The target is a DUF2577 domain-containing protein.

Target sequence: MIELLKEIALEAVDRGSLADFCTGTVVAAAPLSIQIENGPLLAERFLLLSRDVTEHEELGQIRTWTDTEGDRWSFYRMIRGKALQAGEKVLLAKAAGGQQYIVLDRVKGGGQ

Starting nanobody (VHH), numbered sequentially along the chain: EVQLVESGGGLVQAGGSLRLSCVASGINVEDYPLAWYRQPPGNERDWVATIAGDTLFYADSVKGRFTVSRDNAKNTLYLQMNSLEPEDTATYYCWDAIYDIWGQGTLVTVSS

Predicted complex (target, then binder):
């Protein structure tokens, strides 16, 4: 009885909201699809991309200094991140209870 | 309109072989990542195999027994199933990740 109750409680925690990490391979970039290692082929609608795997624009200010003008503030616009390309390997997190995956970053190495 | 039509299912004894076909229209099988899924009776759909370009992916449960191929001239995706086991009994679907299109499925029954 007590051991069965413990197992039910552990299964409830395991199913509750714990994310699983997995790896995948980008098999198409536009539109994006990712093949999960020993898992499903994911269409773009199941994928949430971190900023590090998306190309985006960052805006900011930089302070420069010269002998003749002293401090100056300039705005900058910088392209950050790189879009995923076919053949790249990625690390993903799967949200518990759903079909959605968050693409966290590129990874290197790892065989198949 | 994009359509996928599976065929080739049937009843087969354990240890036997069967080849499934998925005829595509509205897309070219060579241009898109395509996958085979299966749904055992009373269970959810499970991923079986993916073909994307020249790259093939297989679920661990079917590696060495199942082979995906395509015939671009016939616009057809194939799943060759060898060494069939009763656990392979399922409705088999082909799926296109880009258009999110399922076929109607073809039933495979493996008797012991």
């Amino acid at each position: 009885m007590i051991e069965l109750l413990k197992e039910i409680a552990l299964e409830a925690v395991d199913r509750g909201s714990l994310a699983d990490f997995c790896t995948g391979t980008v098999v198409a970039a536009a539109p994006l699809s990712i093949q999960i290692e020993n898992g499903p082929l994911l269409a773009e609608r199941f994928l949430l991309l971190s900023r590090d795997v998306t190309e985006h624009e960052e805006l900011g200010q930089i302070r420069t200094w010269t002998d003749t003008e002293g401090d100056r503030w300039s705005f900058y616009r910088m392209i950050r991140g790189k879009a995923l390309q076919a053949g790249e390997k990625v690390l993903l997190a799967k949200a518990a209870g759903g079909q959605q995956y968050i693409v966290l970053d590129r990874v290197k190495g790892g065989g198949q | 309109e994009v359509q996928l039509v599976e065929s080739g299912g049937g009843l087969v004894q354990a240890g036997g072989s069967l080849r499934l076909s998925c005829v595509a229209s509205g897309i070219n099988v060579e241009d898109y990542p395509l996958a085979w899924y299966r749904q055992p009776p009373g269970n959810e759909r499970d991923w079986v195999a993916t073909i994307a370009g020249d790259t093939l992916f297989y679920a661990d449960s079917v590696k060495g027994r199942f082979t995906v191929s395509r015939d671009n001239a016939k616009n057809t995706l194939y799943l060759q199933m060898n060494s069939l086991e009763p656990e392979d009994t399922a409705t088999y679907y082909c799926w296109d990740a880009i258009y999110d299109i399922w076929g109607q499925g073809t039933l495979v029954t493996v008797s012991s």

All structures and binding outcomes here are computed predictions, not measurements.

## Variant 1: A52L

Does A52L, in the binder's CDR2, improve, impair or maintain binding?

Prediction: It likely impairs binding severely. A52 rests its methyl group against target V27, whereas the leucine variant has no reliable bound pose. Both side chains are nonpolar, so the likely problem is too little room for leucine. The starting sequence remains the working design.

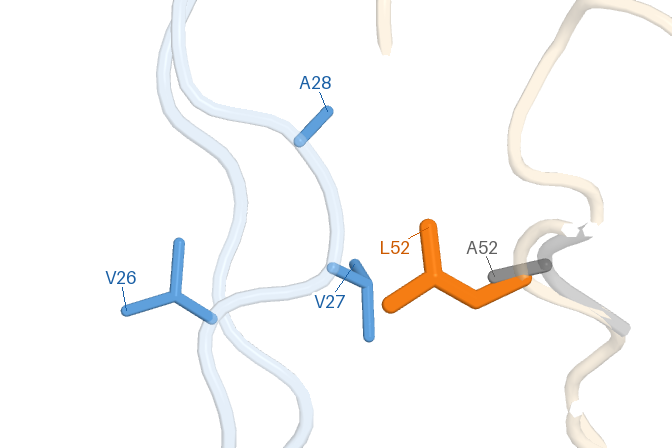
A52L is laid onto the earlier design's pose near target V26, V27 and A28, with the old side chain gray, the new one orange and target residues blue. Only one of the repeated predictions is pictured each time, with dashes for its possible hydrogen bonds; the discussion ignores those that don't recur across predictions.

## Variant 2: P33S

Does P33S, in CDR1, give the target a stronger partner than the working design?

Prediction: No, a much weaker one is expected. The binder's proline ring lies against target V27 and A28, and with serine the binder cannot be placed with confidence. A small polar side chain may replace neither the ring's nonpolar surface nor its restraint on the loop. Proline stays.

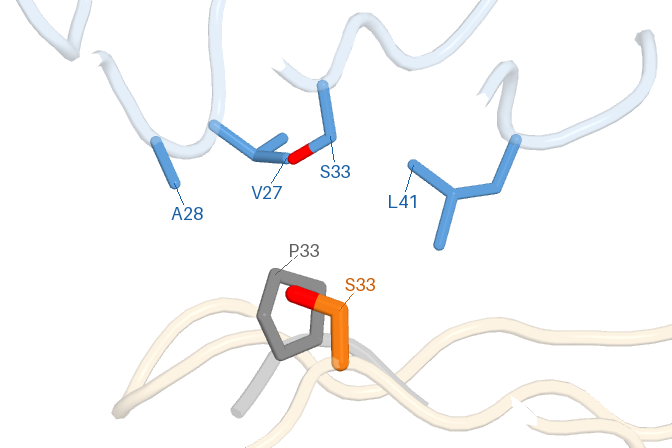
P33S is shown with target V27, A28, S33 and L41.

## Variant 3: T50R

Does T50R, in CDR2, improve the binder's affinity for the target?

Prediction: No, predicted affinity drops sharply. T50 hydrogen-bonds to target Q35 and packs against both Q35 and L41. Arginine yields no convincing complex, plausibly because its long, charged side chain cannot fit where the compact threonine sits. T50 is retained.

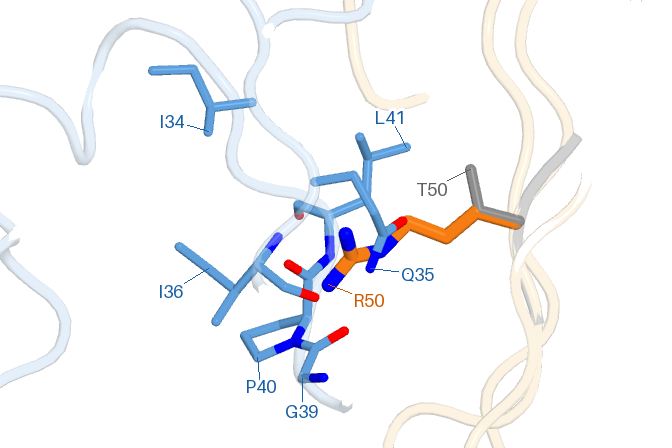
T50R is overlaid on the earlier pose near target Q35, G39, P40 and L41.

## Variant 4: P33Y

What binding outcome is expected for P33Y relative to the working design?

Prediction: Binding is likely to be greatly impaired. Proline's contact with target V27 and A28 gives way to an uncertain pose. Tyrosine offers plenty of surface for packing, but its ring is probably too bulky here, and it leaves the backbone freer than proline does. The substitution is dropped.

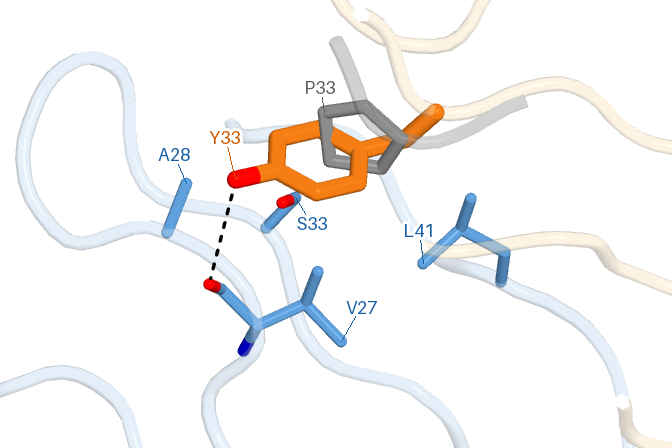
P33Y is shown beside target V27, A28, S33 and L41.

## Variant 5: E30K and Y32S

What do E30K and Y32S, together in CDR1, do to binding?

Prediction: They strengthen modelled binding. One reverses a charge and the other trades an aromatic ring for a small polar group. Neither position touches the target steadily before or after, so the contacts do not explain the gain, and neither substitution can be credited alone. Both enter the working design.

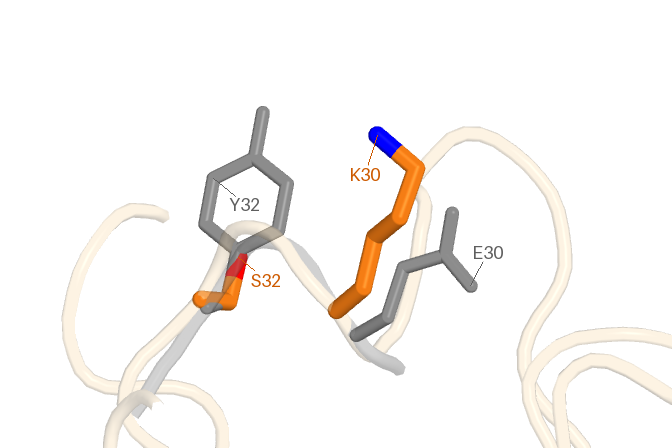
E30K and Y32S are shown with no target residue close enough to draw.

## Variant 6: A52S and F57V

Is the CDR2 pair A52S and F57V helpful, harmful or neutral?

Prediction: It is very harmful to computed binding. A52 meets target V27, while the F57 ring spans target T25, V27 and Q35. The variant has no dependable pose. Serine adds polarity beside a nonpolar residue and valine has less reach than phenylalanine, so either could be responsible. Neither is kept.

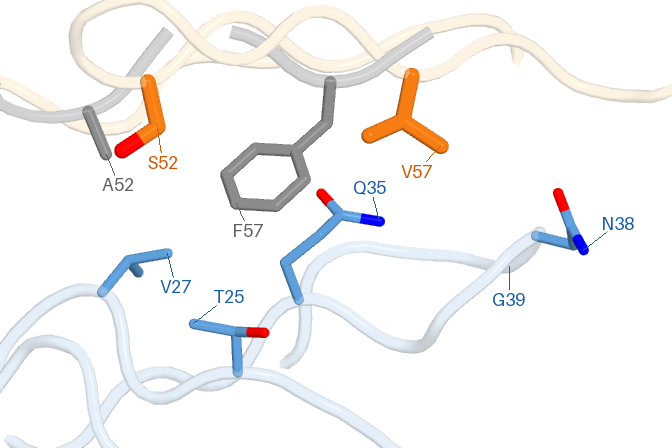
A52S and F57V are shown with target T25, V27, Q35, N38 and G39.

## Variant 7: P33A and A59R

Do P33A in CDR1 and A59R in CDR2 improve, impair or maintain binding?

Prediction: They likely impair it. In the working design, P33 packs against target V27, A28 and L41, but alanine only grazes target S33 and L41. Binder position 59 brushes target N38 as either alanine or arginine. Lost proline packing is the more visible explanation, although the two effects cannot be separated. The pair is set aside.

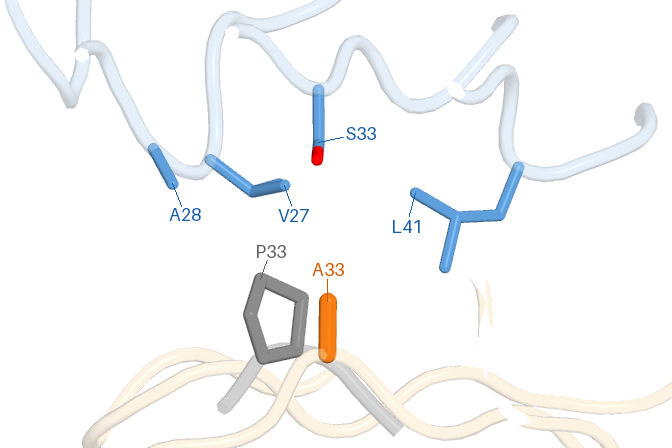
P33A is shown with target V27, A28, S33 and L41.

## Variant 8: T50P and F57H

Do T50P and F57H, both in CDR2, give the target a stronger partner?

Prediction: No, the modelled partner is far weaker. T50 ordinarily hydrogen-bonds to target Q35 and touches L41, while F57 covers target T25, V27 and Q35. With both replaced, no credible pose emerges. Proline lacks the hydroxyl and may distort the backbone, and histidine is smaller and more polar than phenylalanine. Either could matter, and neither carries forward.

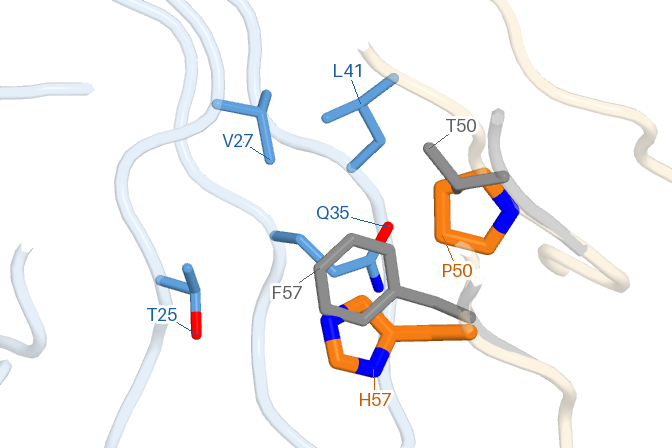
T50P and F57H are laid onto the earlier pose beside target T25, V27, Q35 and L41.

## Variant 9: F57L

Does F57L alone improve affinity for the target?

Prediction: No, computed affinity falls steeply. Phenylalanine lies across target T25, V27 and Q35, whereas the leucine variant cannot be positioned reliably. Hydrophobicity alone is apparently insufficient, and a flat ring may suit this strand surface better than a branched chain. F57 stays.

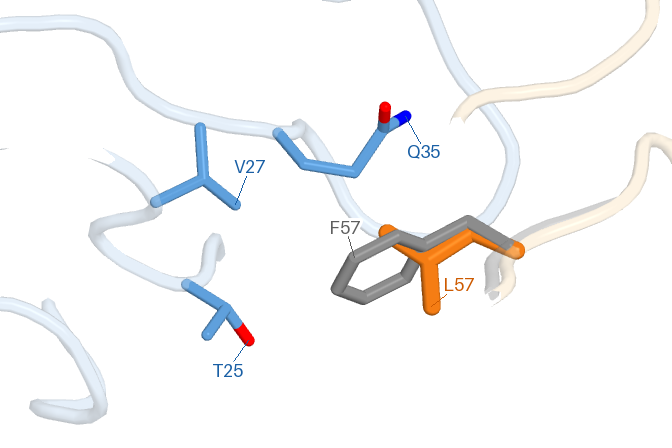
F57L is overlaid on the earlier pose with target T25, V27 and Q35.

## Variant 10: A52L

What outcome is expected for A52L now that the working design carries E30K and Y32S?

Prediction: Binding is again likely to be greatly impaired. Alanine still contacts target V27, and leucine again leaves the pose unresolved. The same result in two backgrounds supports the inference that space here is tight. Alanine is retained.

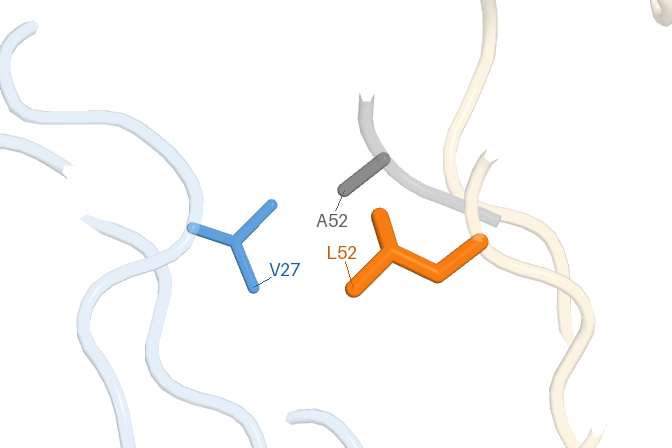
A52L is shown next to target V27.

## Variant 11: A97Q

What does A97Q, in CDR3, do to binding?

Prediction: It weakens modelled binding. Alanine touches target L41, and glutamine reaches target S33 and A43 as well. However, binder P33 loses its packing against target A28, and binder A35 loses its contact with target L41. The longer, polar side chain seems to gain contacts at its neighbors' expense, so A97 stays.

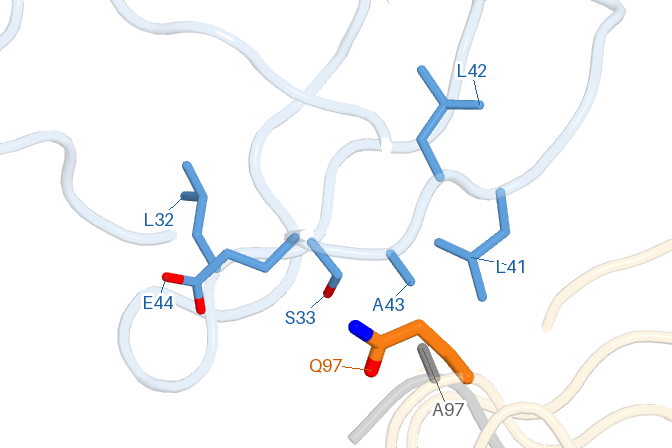
A97Q is shown among target residues including S33, L41 and A43.

## Variant 12: A35I

Does A35I, in CDR1, help, hurt or make no difference?

Prediction: It hurts predicted binding badly. Binder A35 sits against target L41, and isoleucine produces no trustworthy pose. Binder P33, T50 and A97 also gather around that leucine, so there is probably little room for a larger, branched side chain. The working design is unchanged.

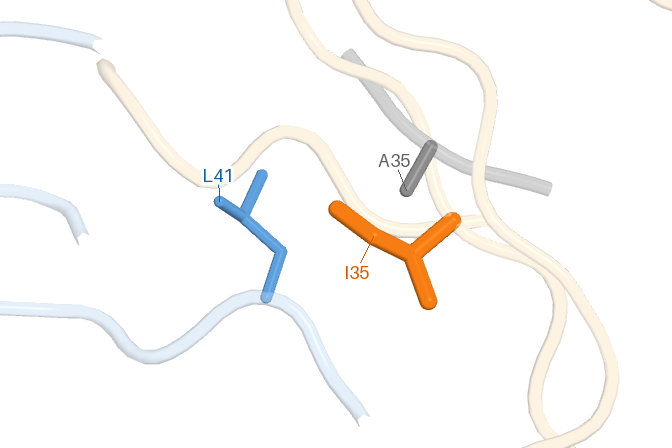
A35I is shown beside target L41.

## Variant 13: A35R and T50S

Do A35R and T50S together improve, impair or maintain binding?

Prediction: They likely impair it severely. Both original residues contact target L41, and T50 also hydrogen-bonds to target Q35. The variant has no well-defined placement. Arginine brings bulk and charge to a nonpolar contact, while serine keeps a hydroxyl but loses threonine's methyl group. Either may contribute, and both are discarded.

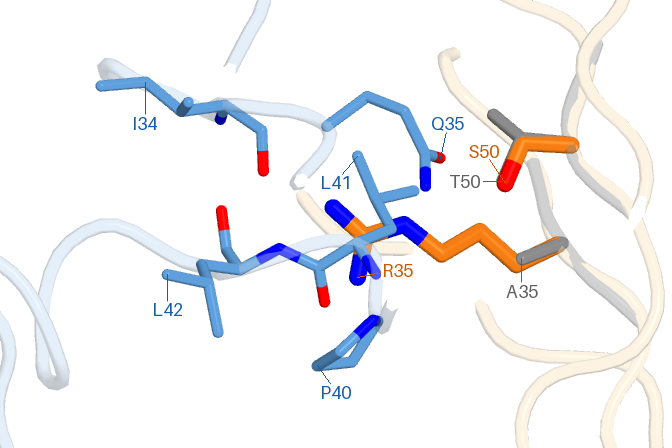
A35R and T50S are laid onto the earlier pose near target Q35, P40 and L41.

## Variant 14: P33F

Does P33F give the target a stronger partner than the working design?

Prediction: No, a far weaker one is expected. Proline fits against target V27, A28 and L41, while phenylalanine gives no reliable complex. This suggests that tyrosine's hydroxyl is not the main problem in P33Y. With small and large replacements both faring poorly, proline's particular shape or rigidity seems to matter, and it stays.

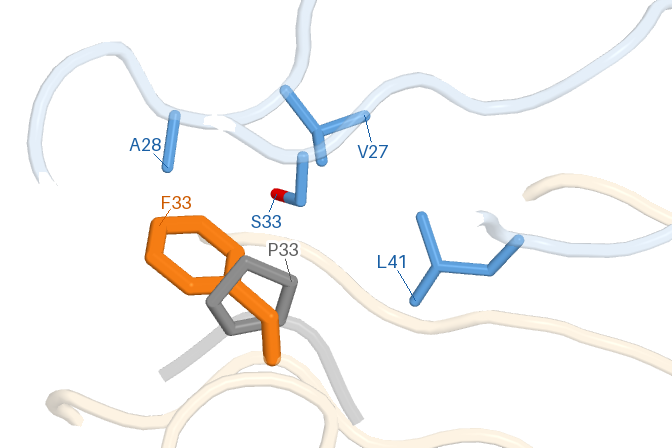
P33F is shown with target V27, A28, S33 and L41.

## Variant 15: L34I

Does L34I, in CDR1, improve the binder's affinity?

Prediction: Yes, predicted affinity improves. Leucine and isoleucine each make only glancing contact with target L41, so the contacts offer no explanation. Moving the branch closer to the backbone might help position binder P33 and A35 on either side, but that is conjecture. L34I joins the working design.

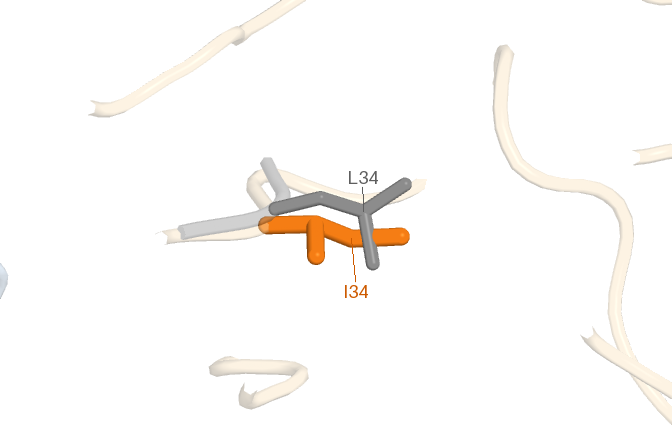
L34I is shown with no target residue near enough to draw.

## Variant 16: D100E

What binding outcome is expected for D100E, in CDR3, relative to the working design?

Prediction: Binding is likely improved. Aspartate forms a salt bridge with R45, on a target helix. Glutamate keeps that bridge and also packs against target A43 and R45. Its extra methylene probably supplies reach and contact surface while preserving the charge pairing. D100E is carried forward.

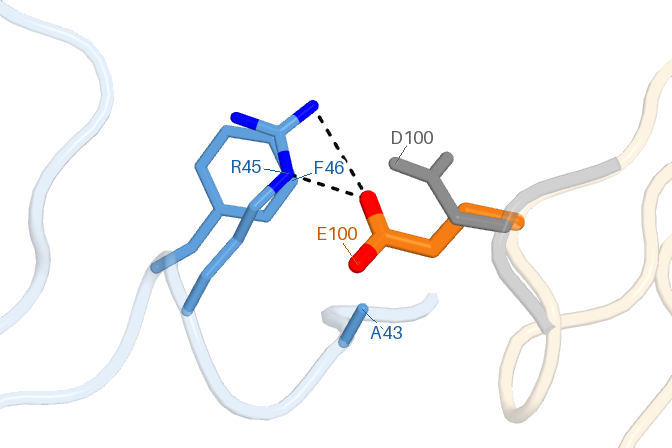
D100E is shown with target A43, R45 and F46.

## Variant 17: F57Q

What does F57Q do to binding?

Prediction: It weakens computed binding. Glutamine keeps the contact with target Q35 but loses those with T25 and V27. New packing of binder T50 against target Q35, and of binder T55 against target V27, apparently cannot make up for the ring. The contacts do not explain why the loss is milder than with F57L, which has a different background. F57 is retained.

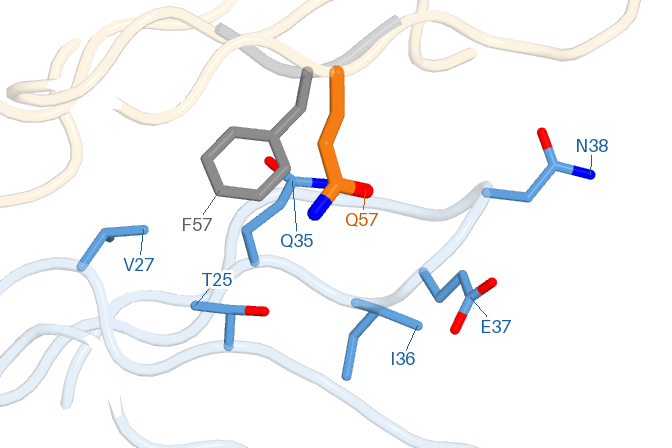
F57Q is shown with target residues including T25, V27, Q35 and N38.

## Variant 18: Y58E

Is Y58E, in CDR2, helpful, harmful or neutral?

Prediction: It is about neutral for modelled binding. Tyrosine only skims target N38, and glutamate makes no lasting contact. Unlike its neighbor F57, this position seems to contribute little to the interface, which would explain its tolerance of a large chemical change. The working design keeps Y58.

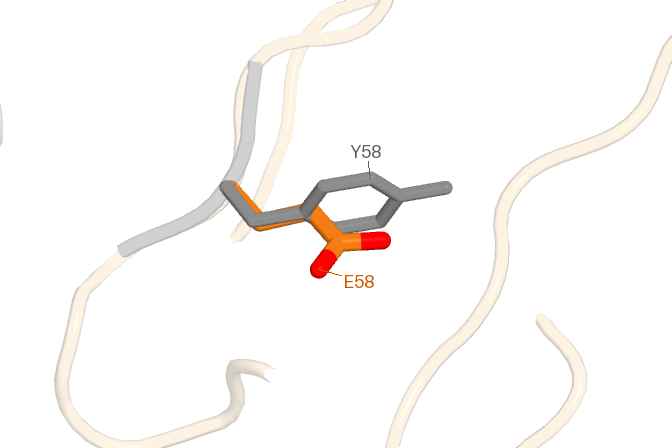
Y58E is shown with no target residue within drawing distance.

## Variant 19: T50I

Does T50I improve, impair or maintain binding?

Prediction: It likely impairs binding severely. Threonine hydrogen-bonds to target Q35 and rests against target L41, whereas the isoleucine variant lacks a convincing pose. Isoleucine keeps the branching but replaces the hydroxyl with an ethyl group, so the lost hydrogen bond, the added bulk or both may be responsible. T50 stays.

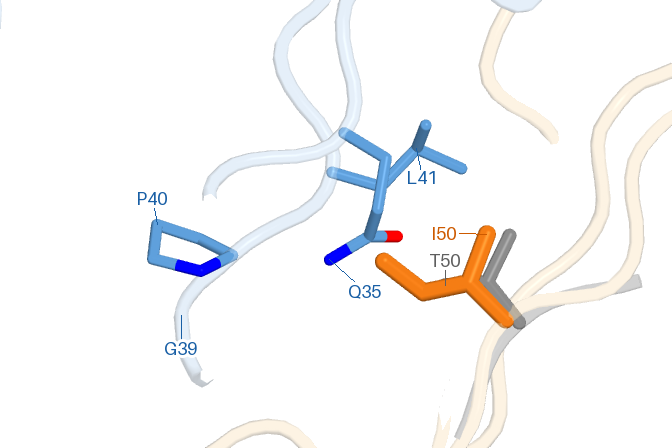
T50I is overlaid on the earlier pose with target Q35, G39, P40 and L41.

## What the predictions favor

The best design overall is variant 16, which carries E30K, Y32S, L34I and D100E. It is predicted to bind far better than the starting nanobody, with moderate confidence in the modelled interface.

Final sequence: EVQLVESGGGLVQAGGSLRLSCVASGINVKDSPIAWYRQPPGNERDWVATIAGDTLFYADSVKGRFTVSRDNAKNTLYLQMNSLEPEDTATYYCWDAIYEIWGQGTLVTVSS

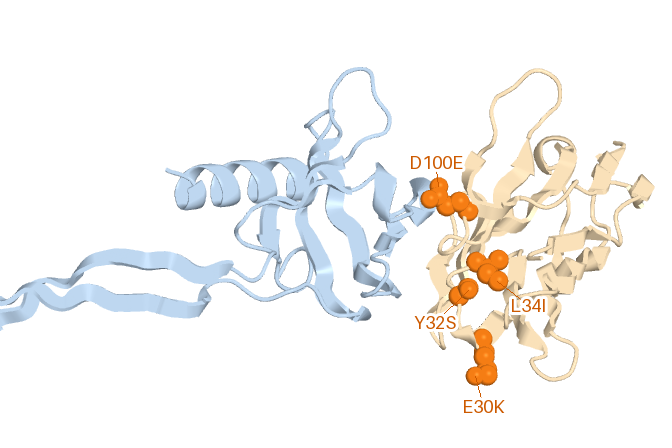
The whole final complex is shown with the target pale blue, the binder pale orange and the side chains that differ from the start as orange spheres.

The predictions favor a close fit around the target's nonpolar V27 and L41. On the binder, that means proline at 33, small alanines at 35, 52 and 97, and phenylalanine at 57 to span target T25, V27 and Q35. They also favor threonine at 50, which hydrogen-bonds to target Q35 while touching L41, and glutamate at 100 to pair with target R45.

Other modelled contacts are untested by substitution. In the framework, Y37 hydrogen-bonds to the backbone of target L41, W47 covers target Q35 and N38 through P40, and D60 hydrogen-bonds to target N38. In CDR3, W95 meets target L41 and A43, and I98 meets target P31.

The predicted gains come from a modest lengthening of the acidic side chain at binder position 100 and from CDR1 positions with little or no target contact: K30 and S32 as a pair, and I34. The predictions argue against adding bulk at binder positions 35, 52 or 97, replacing P33 or T50, or giving up the phenyl ring at 57.